An antibody Fv against a Pseudomonas rustica tail fiber assembly protein

The surface covered by this antibody was mostly helical. One stretch offered leucines, an alanine and a tyrosine beside an aspartate, and another was rich in lysine and arginine. It belonged to a tail fiber assembly protein from Pseudomonas rustica, possibly a single domain of it.

Target sequence: APSVTPESQFQVRTELRAAALAAIAPLQYAVDLGIAEEAEAALLNEWKKYVVDLSRIDKKPGWPTEVIWPAIPA

Starting heavy and light chains: VH: QVQLVQSGAEVKKPGASVKVSCKASGYTFTDYLISWVRQAPGQGLEWMGVIDYEGDSNYAQKLQGRVTMTTDTSTSTAYMELRSLRSDDTAVYYCARLDPLAFDVWGQGTTVTVSS VL: DIQMTQSPSSLSASVGDRVTITCRASEDIDILLSWYQQKPGKAPKLLIYATDILQTGVPSRFSGSGSGTDFTLTISSLQPEDFATYYCQQDSSGRTFGQGTKLEIK

A model of the two together, with the target as the first chain:
């Protein structure tokens, strides 16, 4: 069975970041085009905070064995 | 390989128009926005606006009324037209692909010179 | 419009030096800042997005930090190929660039 290592946790982060960027794309494009609704802009902001939290995950207490991953935005 | 290739240099007189093309290859054109950025000689970068594959656009307020951006999905090409040219429109004009957080791929630039 | 102010406008440094360039936004942009490198006669090249995420292929000597209104690009050990002008860009609203910082290698 795979063990929890820094390398395996960075792979989890890579996968979560890819999913986050996929969710961000349509929201960001709506903002850039000037057609985003208020709720879409708010959700985009939550996703961007999520990406920042992911980028800093290796600096949080519990790294790498007891990682608390940020909650996926609604 | 992802690539944006722009049309060649232009020399124009004040009051004329210029239309610059930007041909995309190596990726699915309809998945990304194209933005235009210009740079006057010795100056920094100035965002001009953005367009999607369907022709929906958003222009910098300074250029509203003088700029039109279009796309042709059959050739994967974006266009930027700037009208009523002035000498301070002399610049290198870049197209860039918008990965949603940043401009990850840039064209080589098109020099437009506006002189009497 | 969100205005981006870079500091310094230019600097000279030696190979091996640690170099820091700052960028300040006129209003809170959270973490929505990108850094670009531009060499003479060339298009800009993306280095960093979302404040501190390195673009693929960018050397690890480049790093970014900050949030809110104050941001920093750091080159930990300057190399001869790092001679360029560096631009920050806010990605929050309207996507505006800083005025640039020219880095010259002594």
């Amino acid at each position: 069975a795979p063990s929890v290592t820094p390398e395996s946790q960075f792979q989890v982060r890579t996968e979560l970041r890819a999913a986050a960027l996929a969710a961000i794309a349509p929201l960001q494009y709506a903002v850039d085009l000037g057609i985003a609704e208020e709720a879409e802009a708010a959700l985009l902001n939550e996703w961007k905070k999520y990406v920042v939290d992911l980028s800093r995950i290796d600096k949080k207490p519990g790294w790498p064995t007891e990682v608390i991953w940020p909650a996926i935005p609604a | 390989q992802v690539q944006l290739v722009q049309s060649g240099a232009e020399v124009k007189k004040p009051g004329a128009s210029v239309k610059v093309s930007c041909k995309a290859s190596g990726y699915t054109f309809t998945d990304y926005l194209i933005s235009w950025v210009r740079q006057a000689p010795g100056q920094g970068l100035e965002w001009m606006g953005v367009i999607d594959y369907e022709g929906d656009s958003n222009y910098a307020q300074k250029l509203q009324g003088r700029v039109t951006m279009t796309t042709d999905t059959s050739t994967s090409t974006a266009y930027m037209e700037l009208r009523s040219l002035r000498s301070d429109d002399t610049a290198v004009y870049y197209c860039a692909r918008l990965d949603p957080l940043a401009f990850d791929v840039w064209g080589q630039g098109t020099t437009v010179t506006v002189s009497s | 419009d969100i205005q981006m102010t870079q500091s310094p406008s230019s600097l000279s440094a030696s190979v091996g030096d640690r170099v820091t360039i700052t960028c300040r936004a006129s209003e809170d942009i959270d973490i929505l800042l990108s850094w670009y490198q531009q060499k003479p006669g060339k298009a800009p090249k993306l280095l960093i997005y979302a404040t501190d995420i390195l673009q693929t292929g960018v050397p690890s000597r480049f790093s970014g930090s900050g949030s809110g209104t104050d941001f920093t690009l750091t080159i930990s050990s300057l190399q001869p190929e790092d001679f360029a002008t560096y631009y920050c860009q806010q990605d929050s609203s309207g996507r505006t660039f800083g005025q640039g910082t020219k880095l010259e290698i002594k």

All structures and effects described here came from computational prediction and assessment of the interface, and none was measured. Residues are numbered sequentially along each chain. Each design was built on, and compared with, the baseline, meaning the best sequence up to that point.

1. Replacing heavy Asp52 with Phe, in CDR-H2, was predicted to be harmless. The aspartate had rested against target Leu33, while the ring only grazed target Tyr29. The added hydrophobic bulk found no snug site, and the starting sequence remained the baseline.

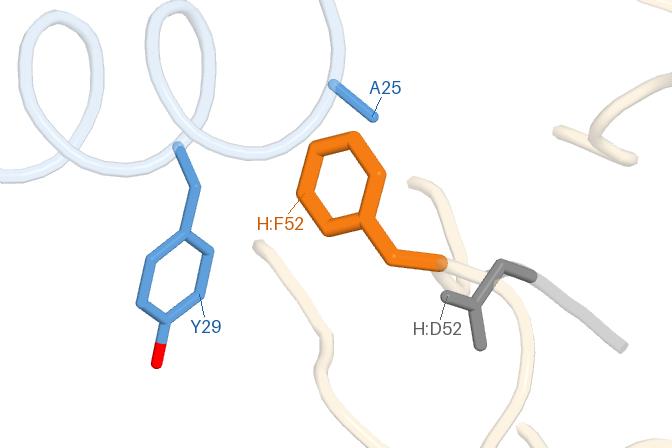
Heavy Asp52 to Phe near target Ala25 and Tyr29, with the old binder overlaid on the new pose, the old side chain gray, the new orange and target residues blue. Here and below, any dashes link polar atoms that lie close in one sampled model; the description keeps to bonds found in a majority of the models.

2. Light Arg95 to Leu, in CDR-L3, left predicted binding about the same. The salt bridge to target Asp32 disappeared, and light Asp91 now lay near that like charge. The contacts did not explain why this cost so little.

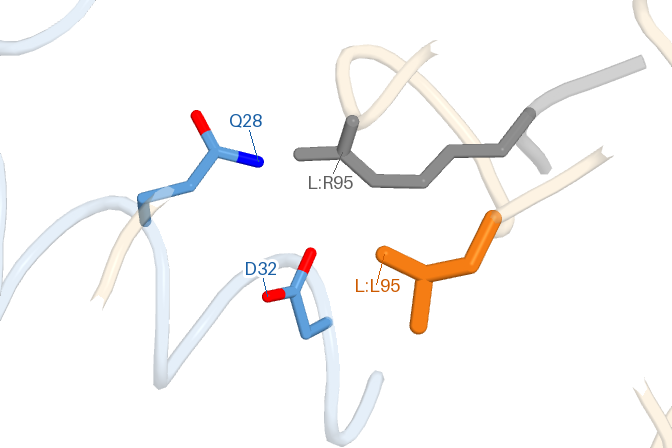
Light Arg95 to Leu, with target Gln28 and Asp32.

3. Heavy Asp31 to Leu, Pro100 to Phe and Leu101 to Met together gave a predicted loss. In CDR-H3, Pro100 had nestled against target Ala25, Gln28 and Tyr29, and Leu101 against target Leu21. The variant could not be placed reliably, so crowding by the ring was only a guess.

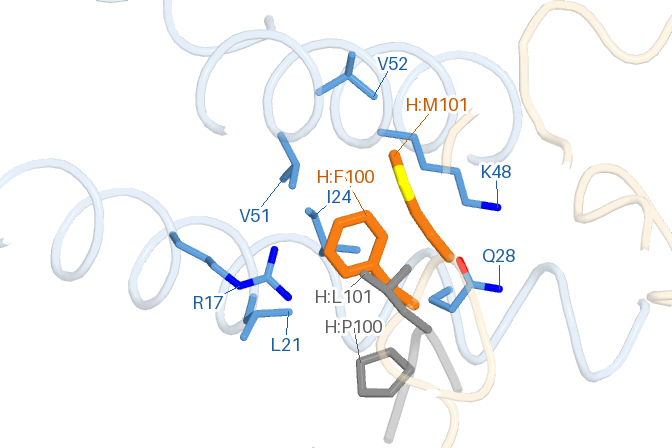
Heavy Pro100 to Phe and Leu101 to Met, with target residues including Leu21, Ile24 and Gln28.

4. With heavy Ser57 to Thr, the modelled interface held level. Both residues merely brushed target Leu33 from CDR-H2, and heavy Val50's loss of contact with target Asp32 made no evident difference.

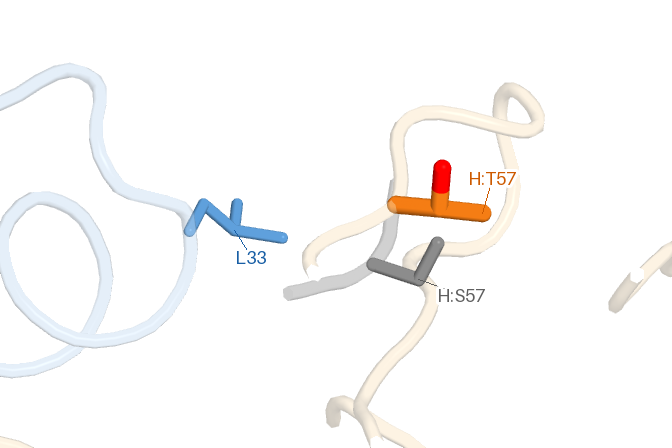
Heavy Ser57 to Thr beside target Leu33.

5. Heavy Asp99 to Glu, light Thr51 to Asp and light Ile53 to Asn were predicted to be harmless as a set. None of the new side chains held a lasting contact. Ile53's contact with target Ser55 was lost, perhaps offset by heavy Leu101 reaching target Ile24.

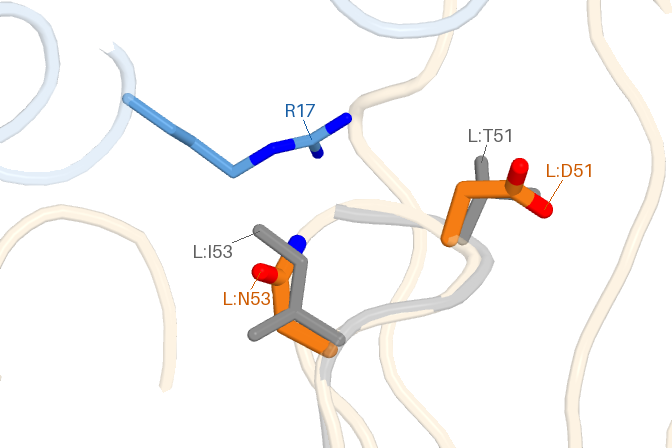
Light Ile53 to Asn and Thr51 to Asp near target Arg17, with the old binder overlaid on the new pose.

6. When heavy Asp99 went to Ile, Pro100 to Tyr and Leu101 to Val, predicted binding was weaker. These CDR-H3 residues had faced the target helix from Leu21 to Tyr29, and now no dependable pose emerged. Again an aromatic ring had taken the proline's place, but again it had company.

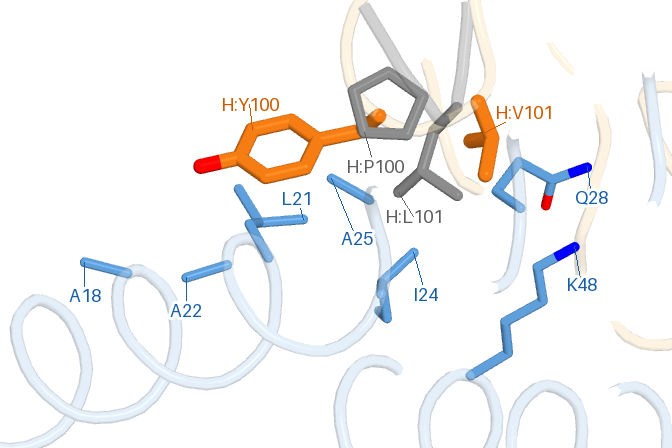
Heavy Pro100 to Tyr and Leu101 to Val, overlaid on the earlier pose near target Leu21, Ile24, Ala25 and Gln28.

7. The combination of heavy Asp31 to Val, Ser57 to Phe and Pro100 to Thr was predicted to be harmful, and its placement was uncertain. Asp31 and Ser57 had been marginal contacts. That cast suspicion on putting a hydroxyl into the proline's largely apolar site, though the replacement was not isolated.

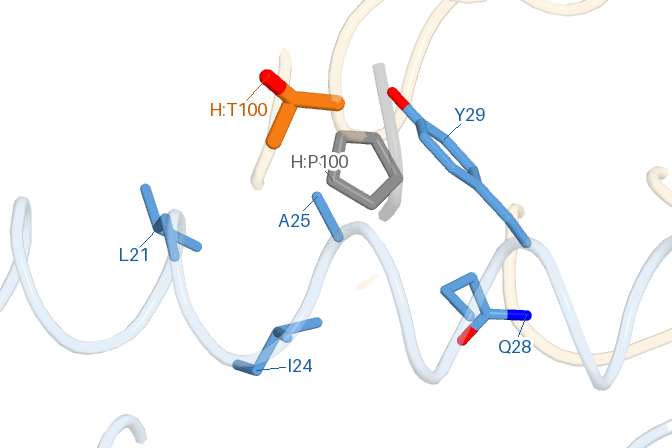
Heavy Pro100 to Thr, with target Ile24, Ala25, Gln28 and Tyr29.

8. Heavy Val50 to Ala, light Asp91 to Glu and light Arg95 to Leu brought a predicted loss, with no trustworthy pose. Val50 and Arg95 had both met target Asp32. Since Leu95 alone had been tolerated, the cause probably involved the smaller alanine, the longer acid or the combination.

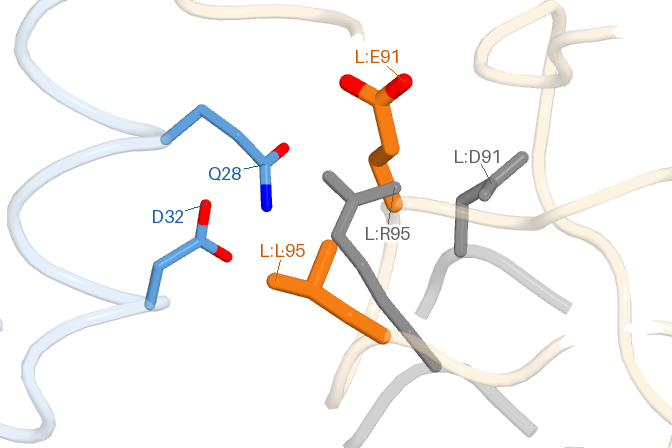
Light Asp91 to Glu and Arg95 to Leu, with target Gln28 and Asp32.

9. Heavy Leu98 to Pro, heavy Pro100 to Val and light Ile29 to Asp produced a large predicted gain and became the baseline. Pro98 kept the backbone hydrogen bond to target Tyr29 despite giving up leucine's packing. Val100 fitted against target Ile24 and Ala25 and made its own backbone bond to Tyr29. Light Asp29, like the isoleucine, had no steady contact, but light Asp91 gained a salt bridge to target Lys48 and light Leu32 reached target Val51. Moving the proline may have reseated CDR-H3, although the credit belonged to the set.

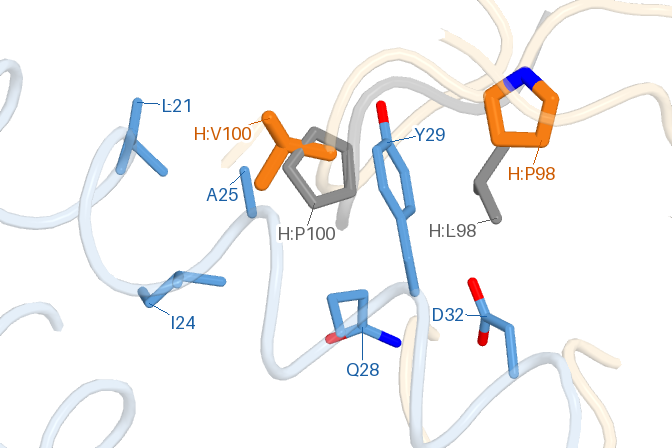
Heavy Pro100 to Val and Leu98 to Pro, with target Ile24, Ala25, Tyr29 and Asp32.

10. After heavy Val50 to Ile, Asp56 to Lys and Asn58 to Ile, the modelled interface deteriorated. Lys56 and Ile58 lay against target Leu33, but isoleucine could not reproduce Asn58's hydrogen bond to the backbone of target Asp32. Heavy Val100's bond to target Tyr29 also went. The packing apparently did not compensate.

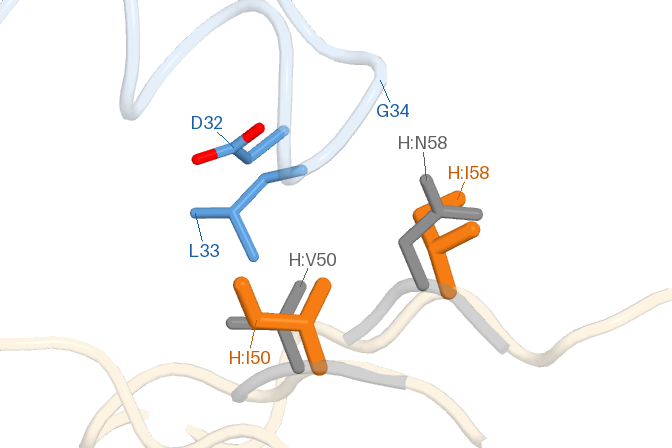
Heavy Asn58 to Ile and Val50 to Ile, with target Asp32, Leu33 and Gly34.

11. For heavy Tyr32 to Leu, Asp99 to Gln and Leu101 to Tyr, predicted binding was weaker. The first two lost faint contacts with target Tyr29. Tyr101 spread over target Leu21, Ile24 and Gln28, while heavy Val100 lost target Ile24 and Ala25, suggesting that the ring had displaced its neighbour.

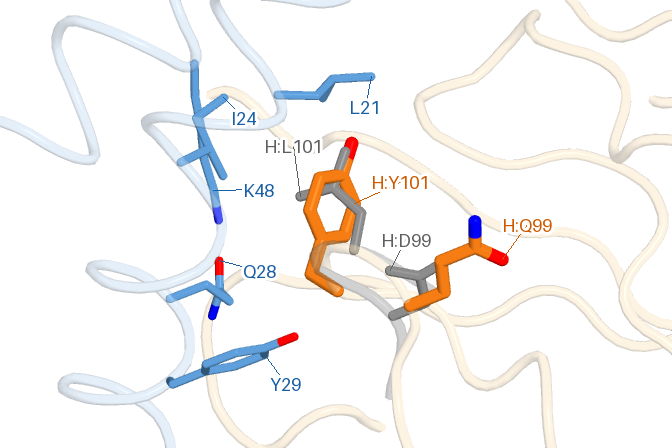
Heavy Leu101 to Tyr and Asp99 to Gln, with target Leu21, Ile24, Gln28 and Tyr29.

12. Heavy Ser57 to Ala, Val100 to Ile and Leu101 to Tyr caused a large predicted loss. Position 57 stayed peripheral, but Ile100 moved toward target Leu21, and Tyr101 left that leucine for target Lys48 and Val51. Heavy positions 98 and 100 both lost their backbone bonds to target Tyr29. The added bulk seemed to push the loop out of its seat.

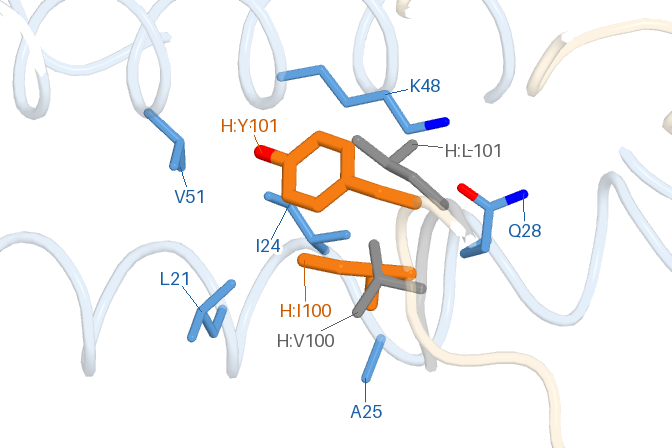
Heavy Val100 to Ile and Leu101 to Tyr near target Leu21, Ile24, Lys48 and Val51, with the old binder overlaid on the new pose.

13. Light Asp30 to Val, in CDR-L1, was predicted to be helpful and was carried into the baseline. The aspartate had leaned on target Lys48 and Lys49, whereas valine made no lasting contact. Next door, however, light Ile31 gained target Asn45 and Lys48, and heavy Leu33 also reached target Asp32. The benefit was probably indirect, through a better placed loop.

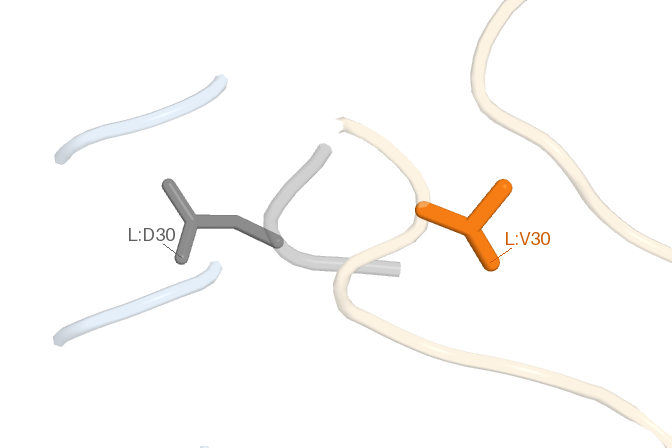
Light Asp30 to Val, with the old binder overlaid on the new pose and no target residue near enough to draw.

14. Light Tyr49 to Phe, in the framework, gave neither a predicted gain nor a loss. Either ring only skimmed target Leu21, so the hydroxyl appeared dispensable.

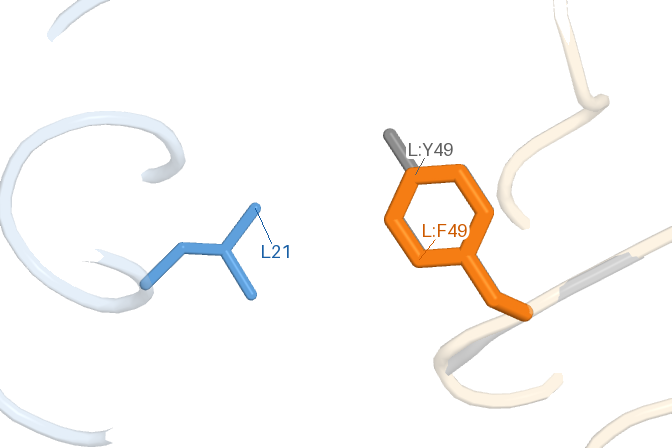
Light Tyr49 to Phe beside target Leu21.

15. Exchanging light Arg95 for Lys was predicted to be harmless. Lysine preserved the positive charge and the salt bridge to target Asp32. With no advantage shown, arginine stayed.

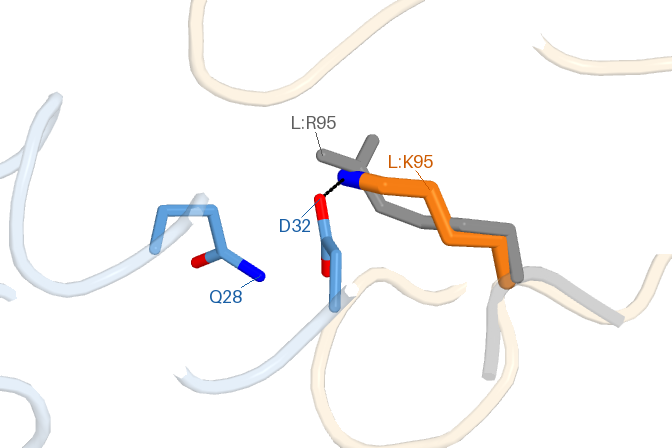
Light Arg95 to Lys, with target Gln28 and Asp32.

16. With heavy Val100 to Asp, light Leu32 to Phe and light Asp91 to His, the modelled interface deteriorated. The pose shifted, with Asp100 leaving target Ile24 and Ala25 and Phe32 leaving target Lys48. His91 lost the salt bridge to Lys48 and the backbone bonds to it and target Gln28. Both a charge on the apolar patch and the missing acid were plausible causes.

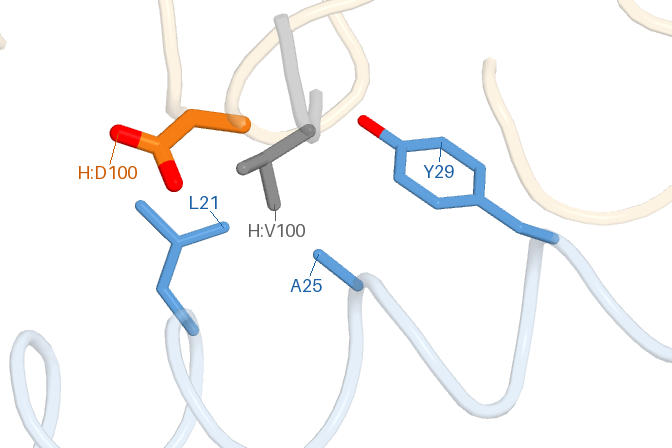
Heavy Val100 to Asp near target Leu21, Ala25 and Tyr29, with the old binder overlaid on the new pose.

17. Shortening light Ile31 to Val resulted in a predicted loss. Isoleucine had spanned target Asn45, Lys48 and Lys49, but valine retained only Lys48. Lysine has a long hydrocarbon stem, and the extra carbon apparently helped cover that surface.

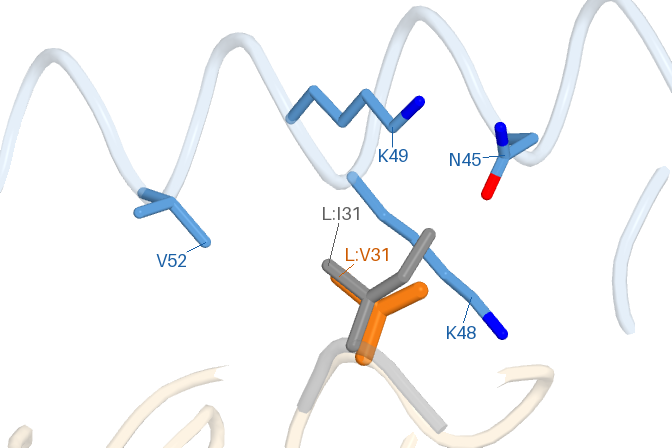
Light Ile31 to Val, with target Asn45, Lys48, Lys49 and Val52.

18. Light Leu32 to Phe, Ile53 to Ser and Arg95 to Tyr made predicted binding much weaker. Phe32 added contacts with target Ile24 and Val52, and Ser53 swapped packing for a hydrogen bond to target Arg17. Tyr95 replaced the salt bridge to target Asp32 with a hydrogen bond, and light Asp52 lost its salt bridge to Arg17. Lost charge pairing may have mattered, though Arg95 alone had been expendable earlier.

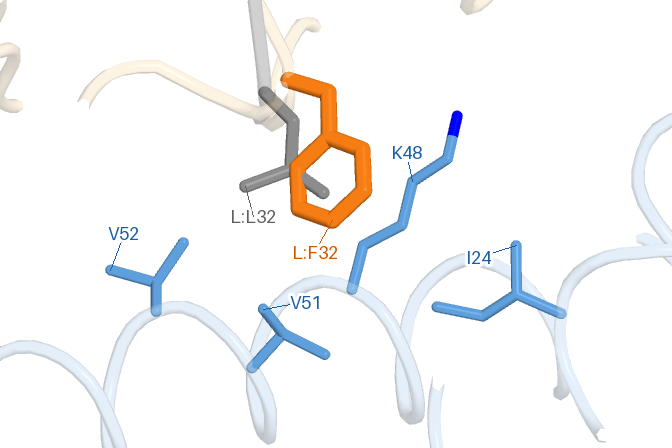
Light Leu32 to Phe, with target Ile24, Lys48, Val51 and Val52.

The best overall was design 13, carrying heavy Pro98 and Val100 with light Asp29 and Val30. It was a large predicted gain over the start, and its interface was modelled with confidence.

Final sequences: VH: QVQLVQSGAEVKKPGASVKVSCKASGYTFTDYLISWVRQAPGQGLEWMGVIDYEGDSNYAQKLQGRVTMTTDTSTSTAYMELRSLRSDDTAVYYCARPDVLAFDVWGQGTTVTVSS VL: DIQMTQSPSSLSASVGDRVTITCRASEDDVILLSWYQQKPGKAPKLLIYATDILQTGVPSRFSGSGSGTDFTLTISSLQPEDFATYYCQQDSSGRTFGQGTKLEIK

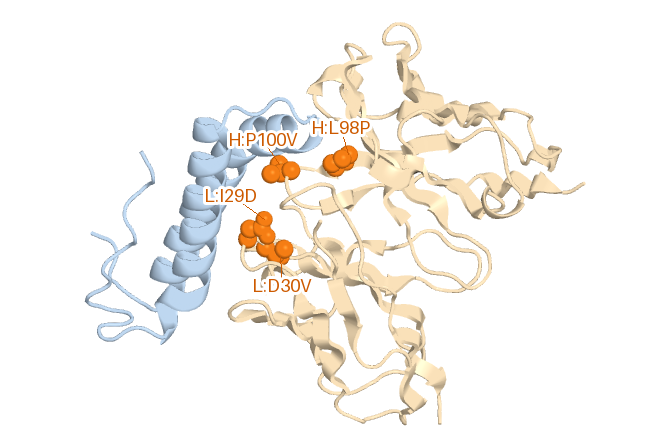
The final complex, with the target pale blue, the binder pale orange and the side chains changed from the start as orange spheres.

The predictions favored modest aliphatic side chains against target Leu21, Ile24 and Ala25, supplied by heavy Val100 and Leu101, with heavy Pro98's backbone bonded to target Tyr29. Around target Asp32 and Leu33, they favored packing from heavy Leu33 and Val50 and a hydrogen bond donor at heavy Asn58. Light position 95 paired with target Asp32 as either arginine or lysine, though that charge was not essential in the starting design.

On the basic stretch, the models preferred light Ile31 along target Asn45, Lys48 and Lys49, light Leu32 against target Val51, and valine over aspartate at light position 30. Acids at light positions 91 and 52 paired with target Lys48 and Arg17. The predictions argued against shortening light Ile31 and, less firmly because the replacements came in groups, against aromatic bulk at heavy 100, heavy 101 or light 32, polar side chains at heavy 100, and giving up the polar contacts of heavy Asn58 or light Asp91.